An arginine on a loop, set between strand residues on one side and a largely hydrophobic helical surface on the other, is the most distinctive residue of this binding site. The target is an SRPBCC family protein from Bacillales, and the binder is a 76-residue minibinder. All structures and outcomes described here are computational predictions, and none has been measured experimentally.

Target sequence: MAFIKEVHINAPVEIVFKAASDFNNSVFIMDNVVGIEVLTEGPVQKGTKIKEIREVRGRTIESILIFTEFVTNQRYSVKSEINGILIEYHYSFHPQDSGTVVNFEGFIRTKGFKNALLKPIITAIIKKEDGDHLERLKAFIERKED

Starting binder sequence: SLFVSDGYTLLDYVIIVVAFALIKRLKRRGIIDNSGVRESVAALRRRLRRRRGVSPDAPDDDEDFFLGQIVDVLED

Computed backbone of the complex, before any changes:
Amino acid sequence: MAFIKEVHINAPVEIVFKAASDFNNSVFIMDNVVGIEVLTEGPVQKGTKIKEIREVRGRTIESILIFTEFVTNQRYSVKSEINGILIEYHYSFHPQDSGTVVNFEGFIRTKGFKNALLKPIITAIIKKEDGDHLERLKAFIERKED
Amino acid sequence: SLFVSDGYTLLDYVIIVVAFALIKRLKRRGIIDNSGVRESVAALRRRLRRRRGVSPDAPDDDEDFFLGQIVDVLED
């Protein structure tokens, strides 16, 4: 099951890609991200692992994100798995006029019967948490360009 | 746990799915507001705690956390 988002950002693709792929920016973009820790050495690339720390309803939730694809200024993908829920996010970046179009596609898969039964609810929770992140990214980048 | 808890039986999960669908429909149709969503999930929480044998006075647990996330989704 997938959800798809698109946004136009008034900035060159190099700026947009760098801002989006630097997950340290998530603490400023997302309301509930309170920490980011890069677990691998070297530049961000395929195989880079990120510990993302969120605060949700007073609880600290840690997730490991793994870059499964990384093509500078063009696209990247990340995956996460927690409690039998597999989340895969795919981003692509396209220059358009003097700006950039960002396309997002999110996939949610479940393991086990209990998770499959709850999949519609789990999907709604994830969409609620992440569904506006491209608009937030746009605001973050465009505020800096002003 | 973020989503799934060990404290619920299969029947509890069915109850949750049915309640979610109903509350979502009532909210979308304007029959209840955000206060009505919170009251409906609170009633669901009480029923599920009774089924689990949890004292009404016991502090919130992982199961209650999951229901809190459901409130967040339904209040929209």
């Amino acid at each position: 099951m997938a959800f798809i988002k698109e946004v136009h950002i008034n900035a060159p693709v190099e700026i947009v890609f760098k801002a989006a792929s630097d997950f340290n920016n998530s603490v400023f973009i997302m309301d509930n991200v309170v920490g980011i820790e890069v677990l691998t050495e070297g530049p961000v690339q395929k195989g880079t692992k990120i510990k993302e720390i969120r605060e949700v309803r007073g609880r600290t939730i840690e997730s490991i994100l793994i870059f499964t694809e990384f093509v500078t200024n063009q696209r990247y993908s990340v995956k996460s798995e927690i409690n039998g829920i597999l989340i895969e996010y795919h981003y692509s970046f396209h220059p358009q006029d003097s700006g950039t179009v960002v396309n997002f596609e999110g996939f949610i898969r479940t393991k086990g019967f209990k998770n499959a039964l709850l999949k519609p609810i789990i999907t709604a929770i994830i969409k609620k948490e992440d569904g506006d992140h491209l608009e937030r990214l746009k605001a973050f980048i465009e505020r800096k360009e002003d | 746990s973020l989503f799934v808890s060990d404290g619920y039986t299969l029947l509890d999960y069915v109850i949750i799915v049915v309640a979610f669908a109903l509350i979502k429909r009532l909210k979308r149709r304007g029959i209840i507001d955000n206060s009505g969503v919170r009251e409906s999930v609170a009633a669901l929480r009480r029923r599920l705690r009774r089924r689990r044998g949890v004292s009404p006075d016991a502090p919130d647990d992982d199961e209650d956390f999951f229901l809190g996330q459901i409130v967040d989704v339904l209040e929209d």

In the starting complex, binder helix 1 lies along the target's Phe113, Lys114, Leu117, Leu118 and Ile121, while helix 3 reaches from the target's Arg57 and Arg59 to its Ala124 and Ile125. Every replacement is made in the binder, and each mutant is compared with the parent, meaning the best design so far.

Phe65Glu replaces a helix 3 ring that rests against the target's Val56, Arg57 and Arg59. Predicted affinity decreases, and the parent keeps Phe65. The glutamate stays against both arginines and forms a salt bridge with Arg57, but it no longer reaches Val56. Binder Asp61 also loses its backbone hydrogen bond to target Arg59, and binder Phe66 parts from target Ile121. An ion pair apparently cannot make up for the broad nonpolar face of the ring.

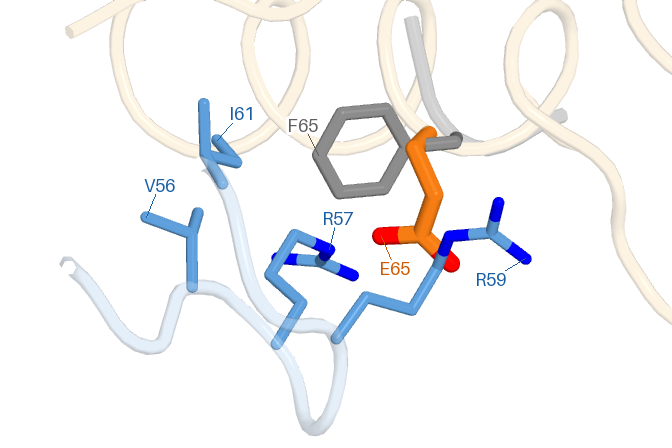
Phe65Glu, with the old side chain in gray, the new one in orange, and target Val56, Arg57, Arg59 and Ile61 in blue. Here and below, any dashes link polar atoms that lie close in one sampled model; the text goes by what most predictions agree on, which may be fewer bonds.

Phe20Tyr adds a hydroxyl to a helix 1 ring in contact with target Ile121. Predicted affinity increases, and this mutant becomes the parent. The tyrosine meets the same isoleucine and gains no new partner, so the contacts do not explain the improvement. Possibly the hydroxyl suits a partly exposed position while the ring preserves the packing.

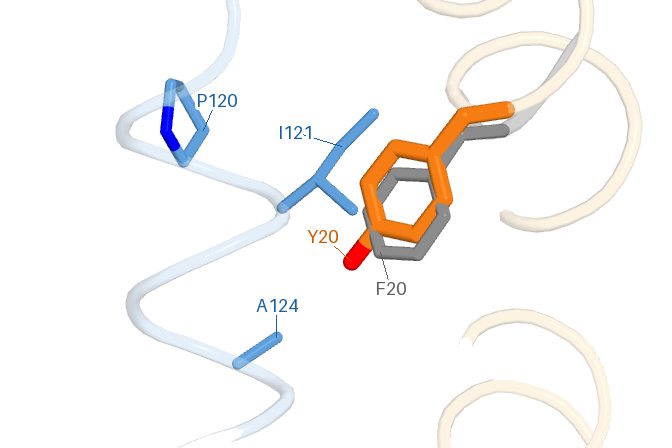
Phe20Tyr beside target Pro120, Ile121 and Ala124.

Ile16Tyr enlarges a helix 1 residue that only grazes target Ile121. There is little change in predicted affinity, and Ile16 stays. The tyrosine settles against Ile121, and binder Val17 and Val73 pick up target Leu118 and Lys128, respectively. Meanwhile, the binder's N-terminal loop trades a hydrogen bond to target Asn83 for packing against it, and gives up contacts with target Ile61 and Ile125. These gains and losses may cancel.

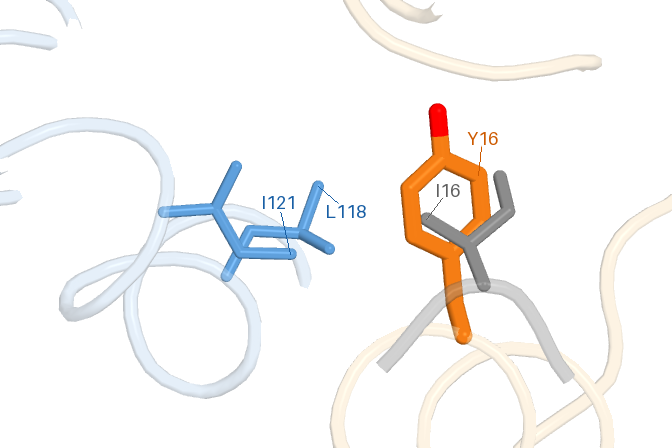
Ile16Tyr with target Leu118 and Ile121.

In the N-terminal loop, Leu2Lys puts a positive charge where a leucine leans on target Ile61. Predicted affinity holds steady, so the replacement is not carried forward. The lysine keeps the Ile61 contact and adds a salt bridge to target Glu129. On a loop that is probably mobile and exposed, such a pair may be worth little more than the interactions with water that it displaces.

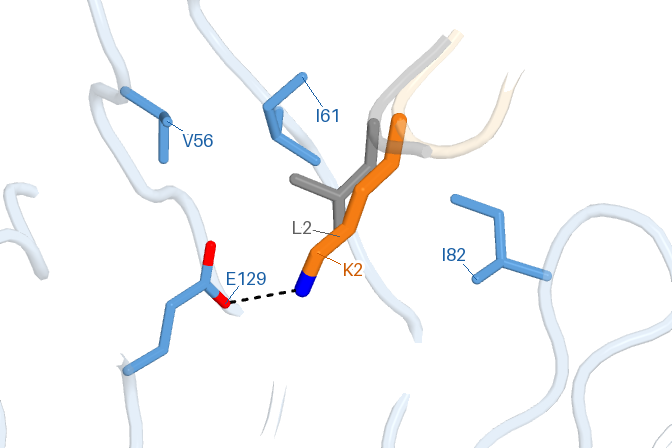
Leu2Lys among target Val56, Ile61, Ile82 and Glu129.

Asp61Glu lengthens an acidic helix 3 residue that makes a backbone hydrogen bond to target Arg59. The result is an increase in predicted affinity, and the parent now carries Phe20Tyr/Asp61Glu. Glu61 retains the hydrogen bond. Elsewhere, binder Val17 gains target Leu118, and binder Asp72 and Val73 gain target Lys128, while the N-terminal loop loses its hydrogen bond to target Asn83 and its packing against Ile61 and Ile125. Much the same shifts accompany Ile16Tyr without benefit, so they are a doubtful explanation. Glutamate favors helices more than aspartate does and may steady helix 3.

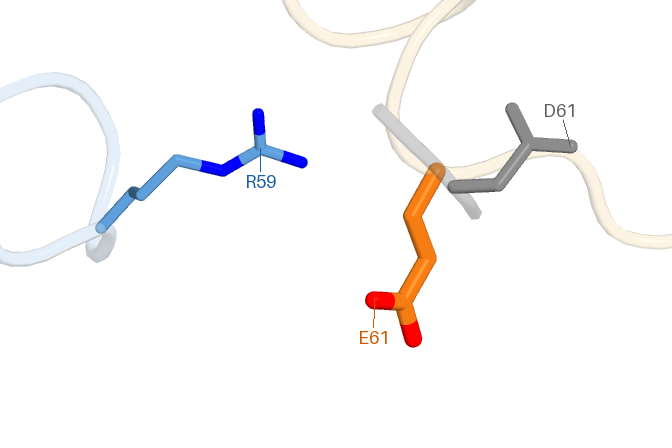
Asp61Glu next to target Arg59.

Ile16Glu introduces a carboxylate where the isoleucine lightly brushes target Leu118 and Ile121. Predicted affinity decreases sharply, and the parent stands. The glutamate finds no lasting partner, and its helix 1 neighbors lose theirs: Tyr13 and Val17 separate from target Leu118, and Tyr20 from target Ile121, although binder Val73 now reaches that isoleucine. A charge beside this hydrophobic surface is probably costly to strip of water and loosens the fit of helix 1.

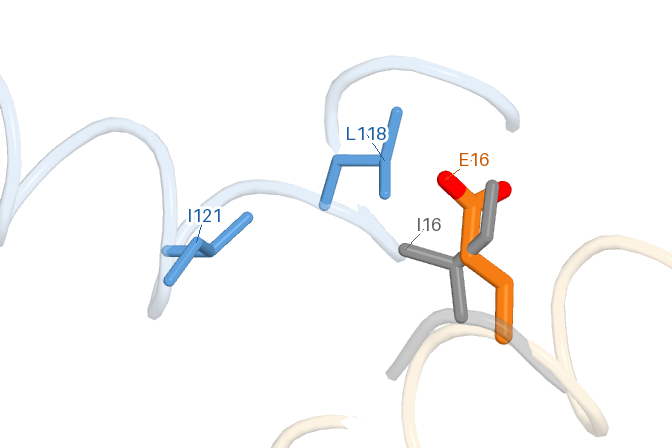
Ile16Glu with target Leu118 and Ile121.

Near the end of helix 3, Val73Tyr replaces a compact side chain seated against target Ala124, Ile125 and Lys128. A large decrease in predicted affinity follows, and Val73 is retained. The tyrosine touches Ala124 and Lys128 but misses Ile125, and binder Asp72 loses its contact with Lys128. The ring is likely too large for the space that valine fills.

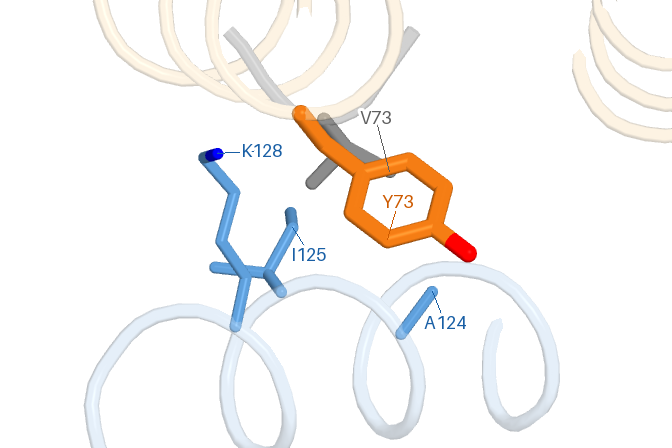
Val73Tyr beside target Ala124, Ile125 and Lys128.

Phe66Met substitutes a flexible chain for a helix 3 ring lying on target Leu118 and Ile121. Predicted affinity is about the same, and the parent keeps Phe66. The methionine has no consistent contact with the target, so the contacts alone would suggest a penalty. Other binder residues, including Val17, Tyr20 and Ile70, may cover this patch well enough without the ring.

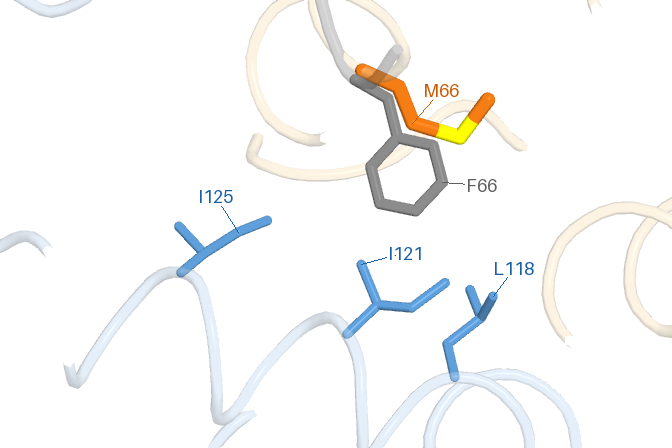
Phe66Met with target Leu118, Ile121 and Ile125.

Glu75Val removes a charge from the binder's C-terminal loop, at a position with no stable partner on the target. This leaves predicted affinity essentially unchanged, and it is not adopted. The valine just skims target Lys128. Binder Gln69 gains a hydrogen bond to target Glu129, whereas binder Phe66 and Asp72 let go of target Leu118 and Lys128, respectively. The position seems too peripheral to matter much.

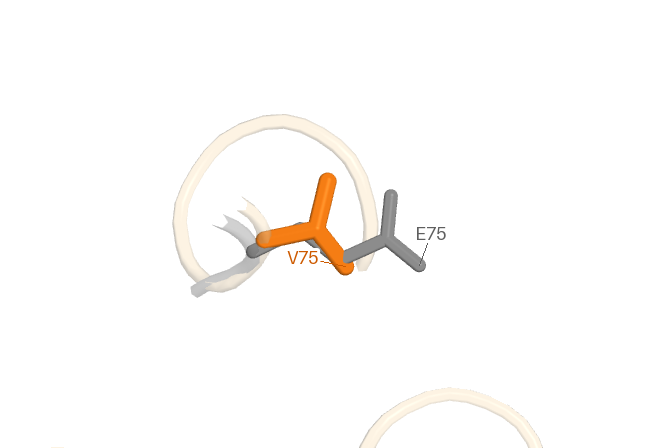
Glu75Val, with no target residue near enough to be drawn.

Phe3Leu trims an N-terminal residue that, in the current parent, makes only glancing contact with target Asn83. Predicted affinity stays level, and Phe3 remains. The leucine touches Asn83 just as lightly, and binder Asp72 slips off target Lys128. With so little of the ring engaged, there is presumably little to lose.

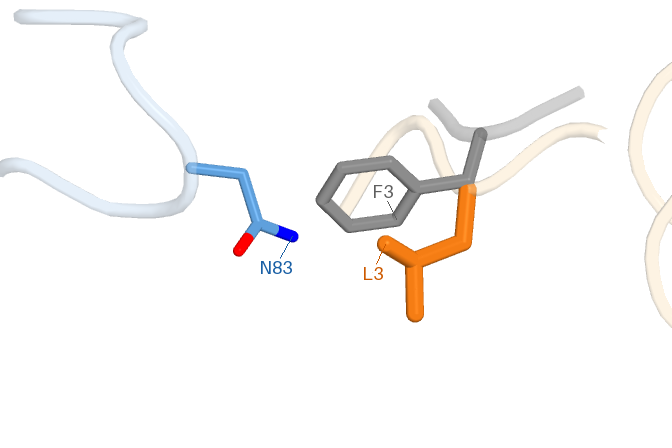
Phe3Leu near target Asn83.

Asp72Trp replaces a helix 3 aspartate that forms a salt bridge with target Arg57 and rests against target Lys128. The mutant roughly matches the parent in predicted affinity and is not kept. The tryptophan spreads over target Ile125, Lys128 and Glu129, and both it and binder Glu75 make backbone hydrogen bonds to Lys128. The salt bridge is gone, and the backbone hydrogen bond to Arg57 passes from binder Gly68 to Phe65. The added packing may simply offset the lost ion pair.

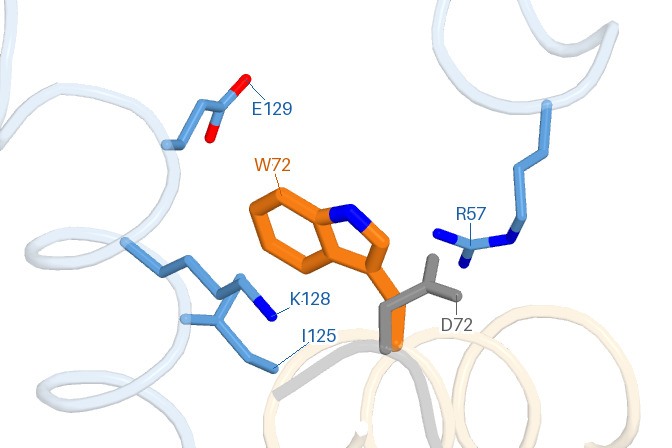
Asp72Trp among target Arg57, Ile125, Lys128 and Glu129.

On helix 1, Tyr13Glu exchanges a ring that contacts target Lys114 and Leu118 for an acidic side chain. No clear change in predicted affinity results, and Tyr13 stays. The glutamate keeps both partners, adds target Leu117 and forms a salt bridge with Lys114. Binder Tyr8 gains a backbone hydrogen bond to that lysine, and binder Phe3 regains target Ile125. Unlike a glutamate at binder position 16, this one pairs with a positive charge, which may be why it is tolerated.

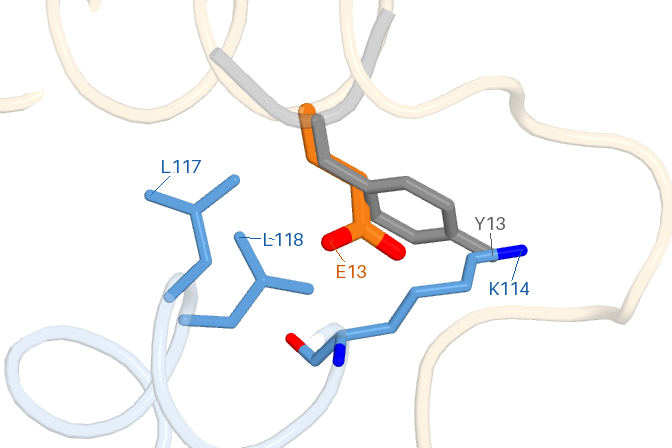
Tyr13Glu beside target Lys114, Leu117 and Leu118.

Leu10Met alters the helix 1 residue that sits against target Phe113. Predicted affinity is similar to that of the parent, which retains Leu10. The methionine meets the same ring, and the only loss is the distant contact between binder Asp72 and target Lys128. Either of these similarly sized nonpolar side chains appears adequate for Phe113.

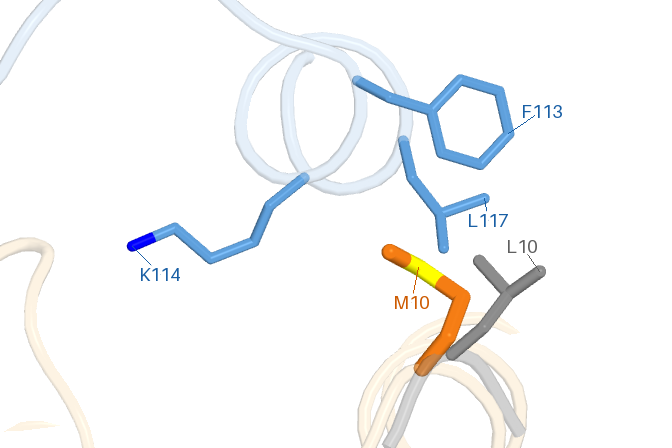
Leu10Met with target Phe113, Lys114 and Leu117.

Leu2Asp places a negative charge at a loop position that no longer has a steady target contact in the parent. Predicted affinity scarcely moves, and the leucine is kept. The aspartate is equally unengaged, and binder Asp72 again leaves target Lys128. Together with Leu2Lys in the earlier parent, this suggests that the position is largely indifferent to charge.

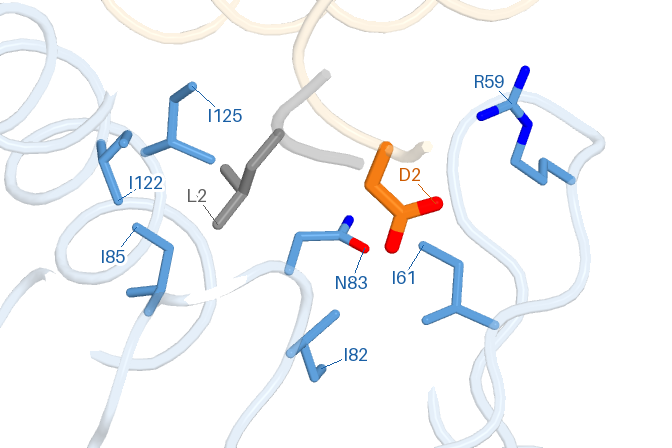
Leu2Asp with target residues including Arg59, Ile61, Asn83 and Ile85.

Ile16Val shortens by one carbon the helix 1 side chain at the fringe of target Leu118 and Ile121. Predicted affinity neither increases nor decreases appreciably, so the parent is unchanged. The valine makes the same faint contacts, and the rest of the interface is preserved. This supports the inference that the Ile16Glu penalty comes from charge more than from the loss of isoleucine's shape.

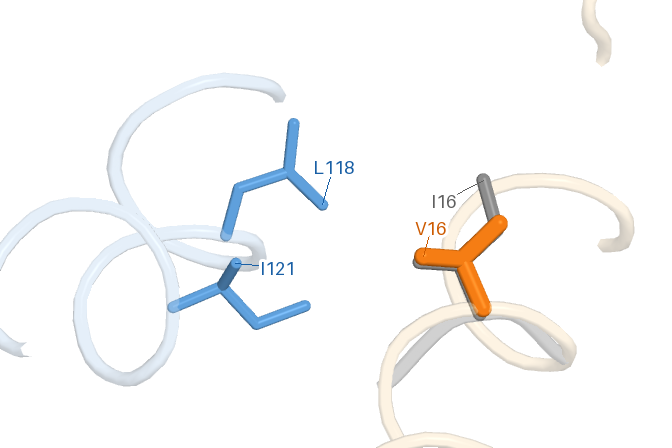
Ile16Val with target Leu118 and Ile121.

Ser1Leu makes the binder's first residue hydrophobic, where the parent's serine has no persistent contact with the target. Predicted affinity remains where it was, and Ser1 is retained. The leucine does reach target Ile85 and Ile125, but holding a free chain end in place may cost about as much as the packing returns.

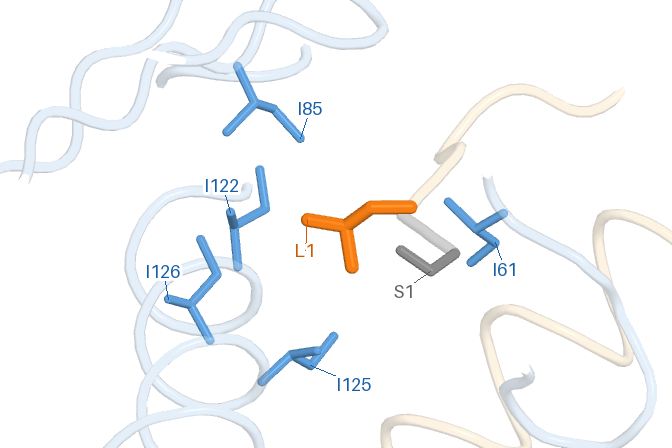
Ser1Leu among target Ile61, Ile85, Ile122, Ile125 and Ile126.

Ile16Leu moves the branch point of the side chain that brushes target Leu118 and Ile121. The effect on predicted affinity is negligible, and the replacement is set aside. The leucine touches both residues just as lightly, while binder Asp72 loses target Lys128. Since tyrosine, valine and leucine are all tolerated here and glutamate is not, an uncharged side chain seems to matter more than a particular size.

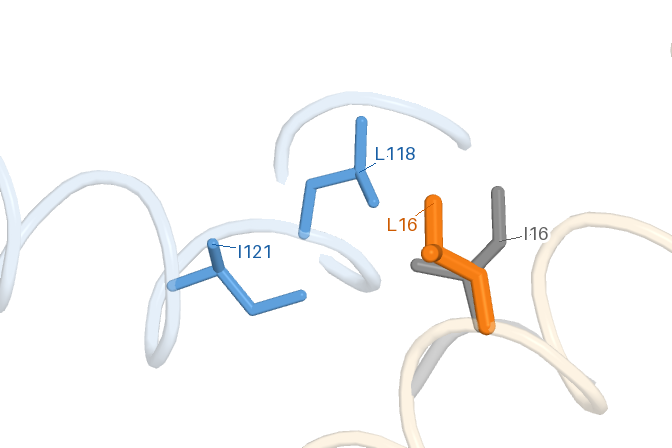
Ile16Leu with target Leu118 and Ile121.

Phe3Ser swaps the loop ring that grazes target Asn83 for a small polar group. Predicted affinity is comparable to the parent's, and Phe3 stays. The serine makes no regular contact, and the packing between binder Asp72 and target Lys128 lapses. That packing disappears in several mutants without penalty, so it probably contributes little.

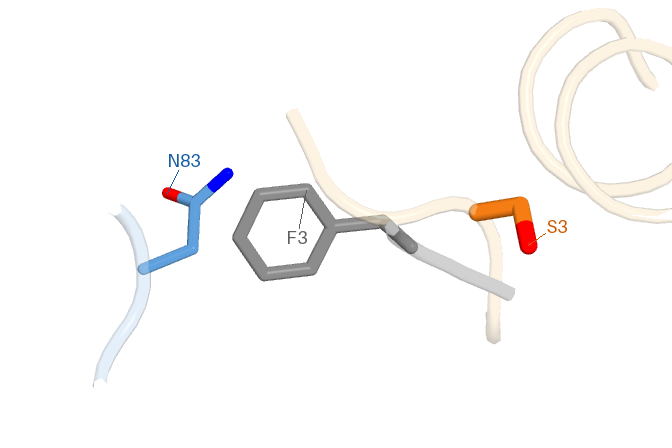
Phe3Ser near target Asn83.

Phe3Arg puts a long, positively charged side chain in place of the same ring at the edge of target Asn83. Predicted affinity shows no real change, and the parent is kept. The arginine does not settle on the target, and binder Asp72 once more parts from target Lys128. Nonpolar, polar and charged replacements all behave alike here, as expected of a position mostly outside the interface.

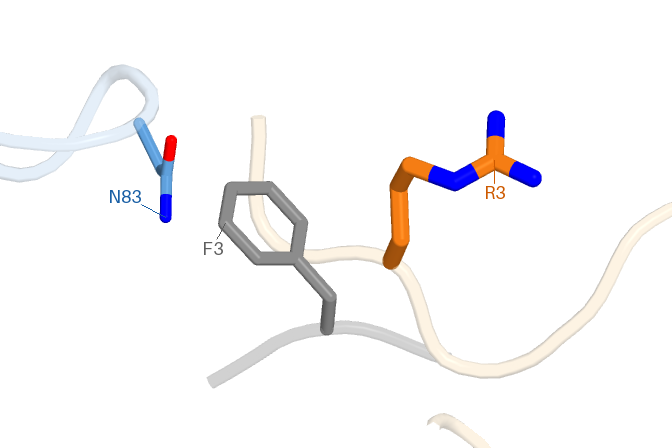
Phe3Arg near target Asn83.

The best design overall is Phe20Tyr/Asp61Glu, whose interface is predicted with confidence and whose predicted affinity is far higher than that of the starting binder.

Final binder sequence: SLFVSDGYTLLDYVIIVVAYALIKRLKRRGIIDNSGVRESVAALRRRLRRRRGVSPDAPDEDEDFFLGQIVDVLED

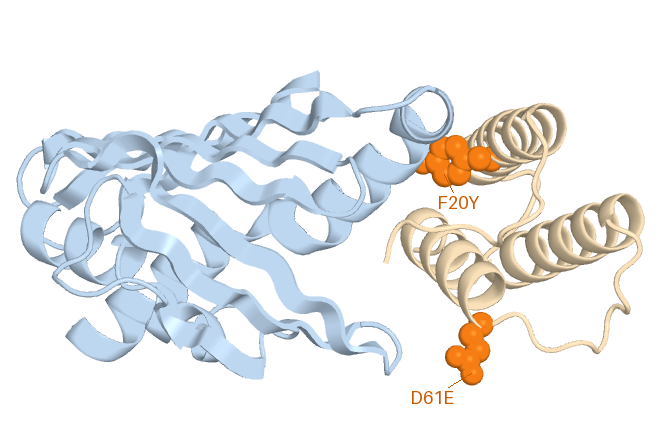
The whole final complex, with the target in pale blue, the binder in pale orange, and the side chains of Phe20Tyr/Asp61Glu as orange spheres.

The predictions favor a binder that covers the target's hydrophobic helical surface with two helices and also engages its Arg57 and Arg59. On helix 1, binder Leu10, Tyr13, Val17 and Tyr20 follow the target from Phe113 to Ile121. Position 20 does better with tyrosine than with phenylalanine, position 10 accepts leucine or methionine, and position 13 accepts tyrosine or a glutamate paired with target Lys114. On helix 3, the favored arrangement has an aromatic ring at position 65 against target Val56 and the arginines, a compact nonpolar side chain at 73 against target Ala124 and Ile125, and glutamate in preference to aspartate at 61. Binder Phe66, Gln69 and Ile70 complete the packing, Gly68 makes a backbone hydrogen bond to target Arg57, and Asp62 and Asp72 pair with the arginines, although methionine at 66 and tryptophan at 72 are tolerated.

The predictions disfavor a negative charge at binder position 16 beside the hydrophobic patch, a bulky ring at 73, and trading the ring at 65 for a salt bridge. Extra contacts from the binder's terminal loops bring no clear predicted gain, so the helical positions deserve the most attention.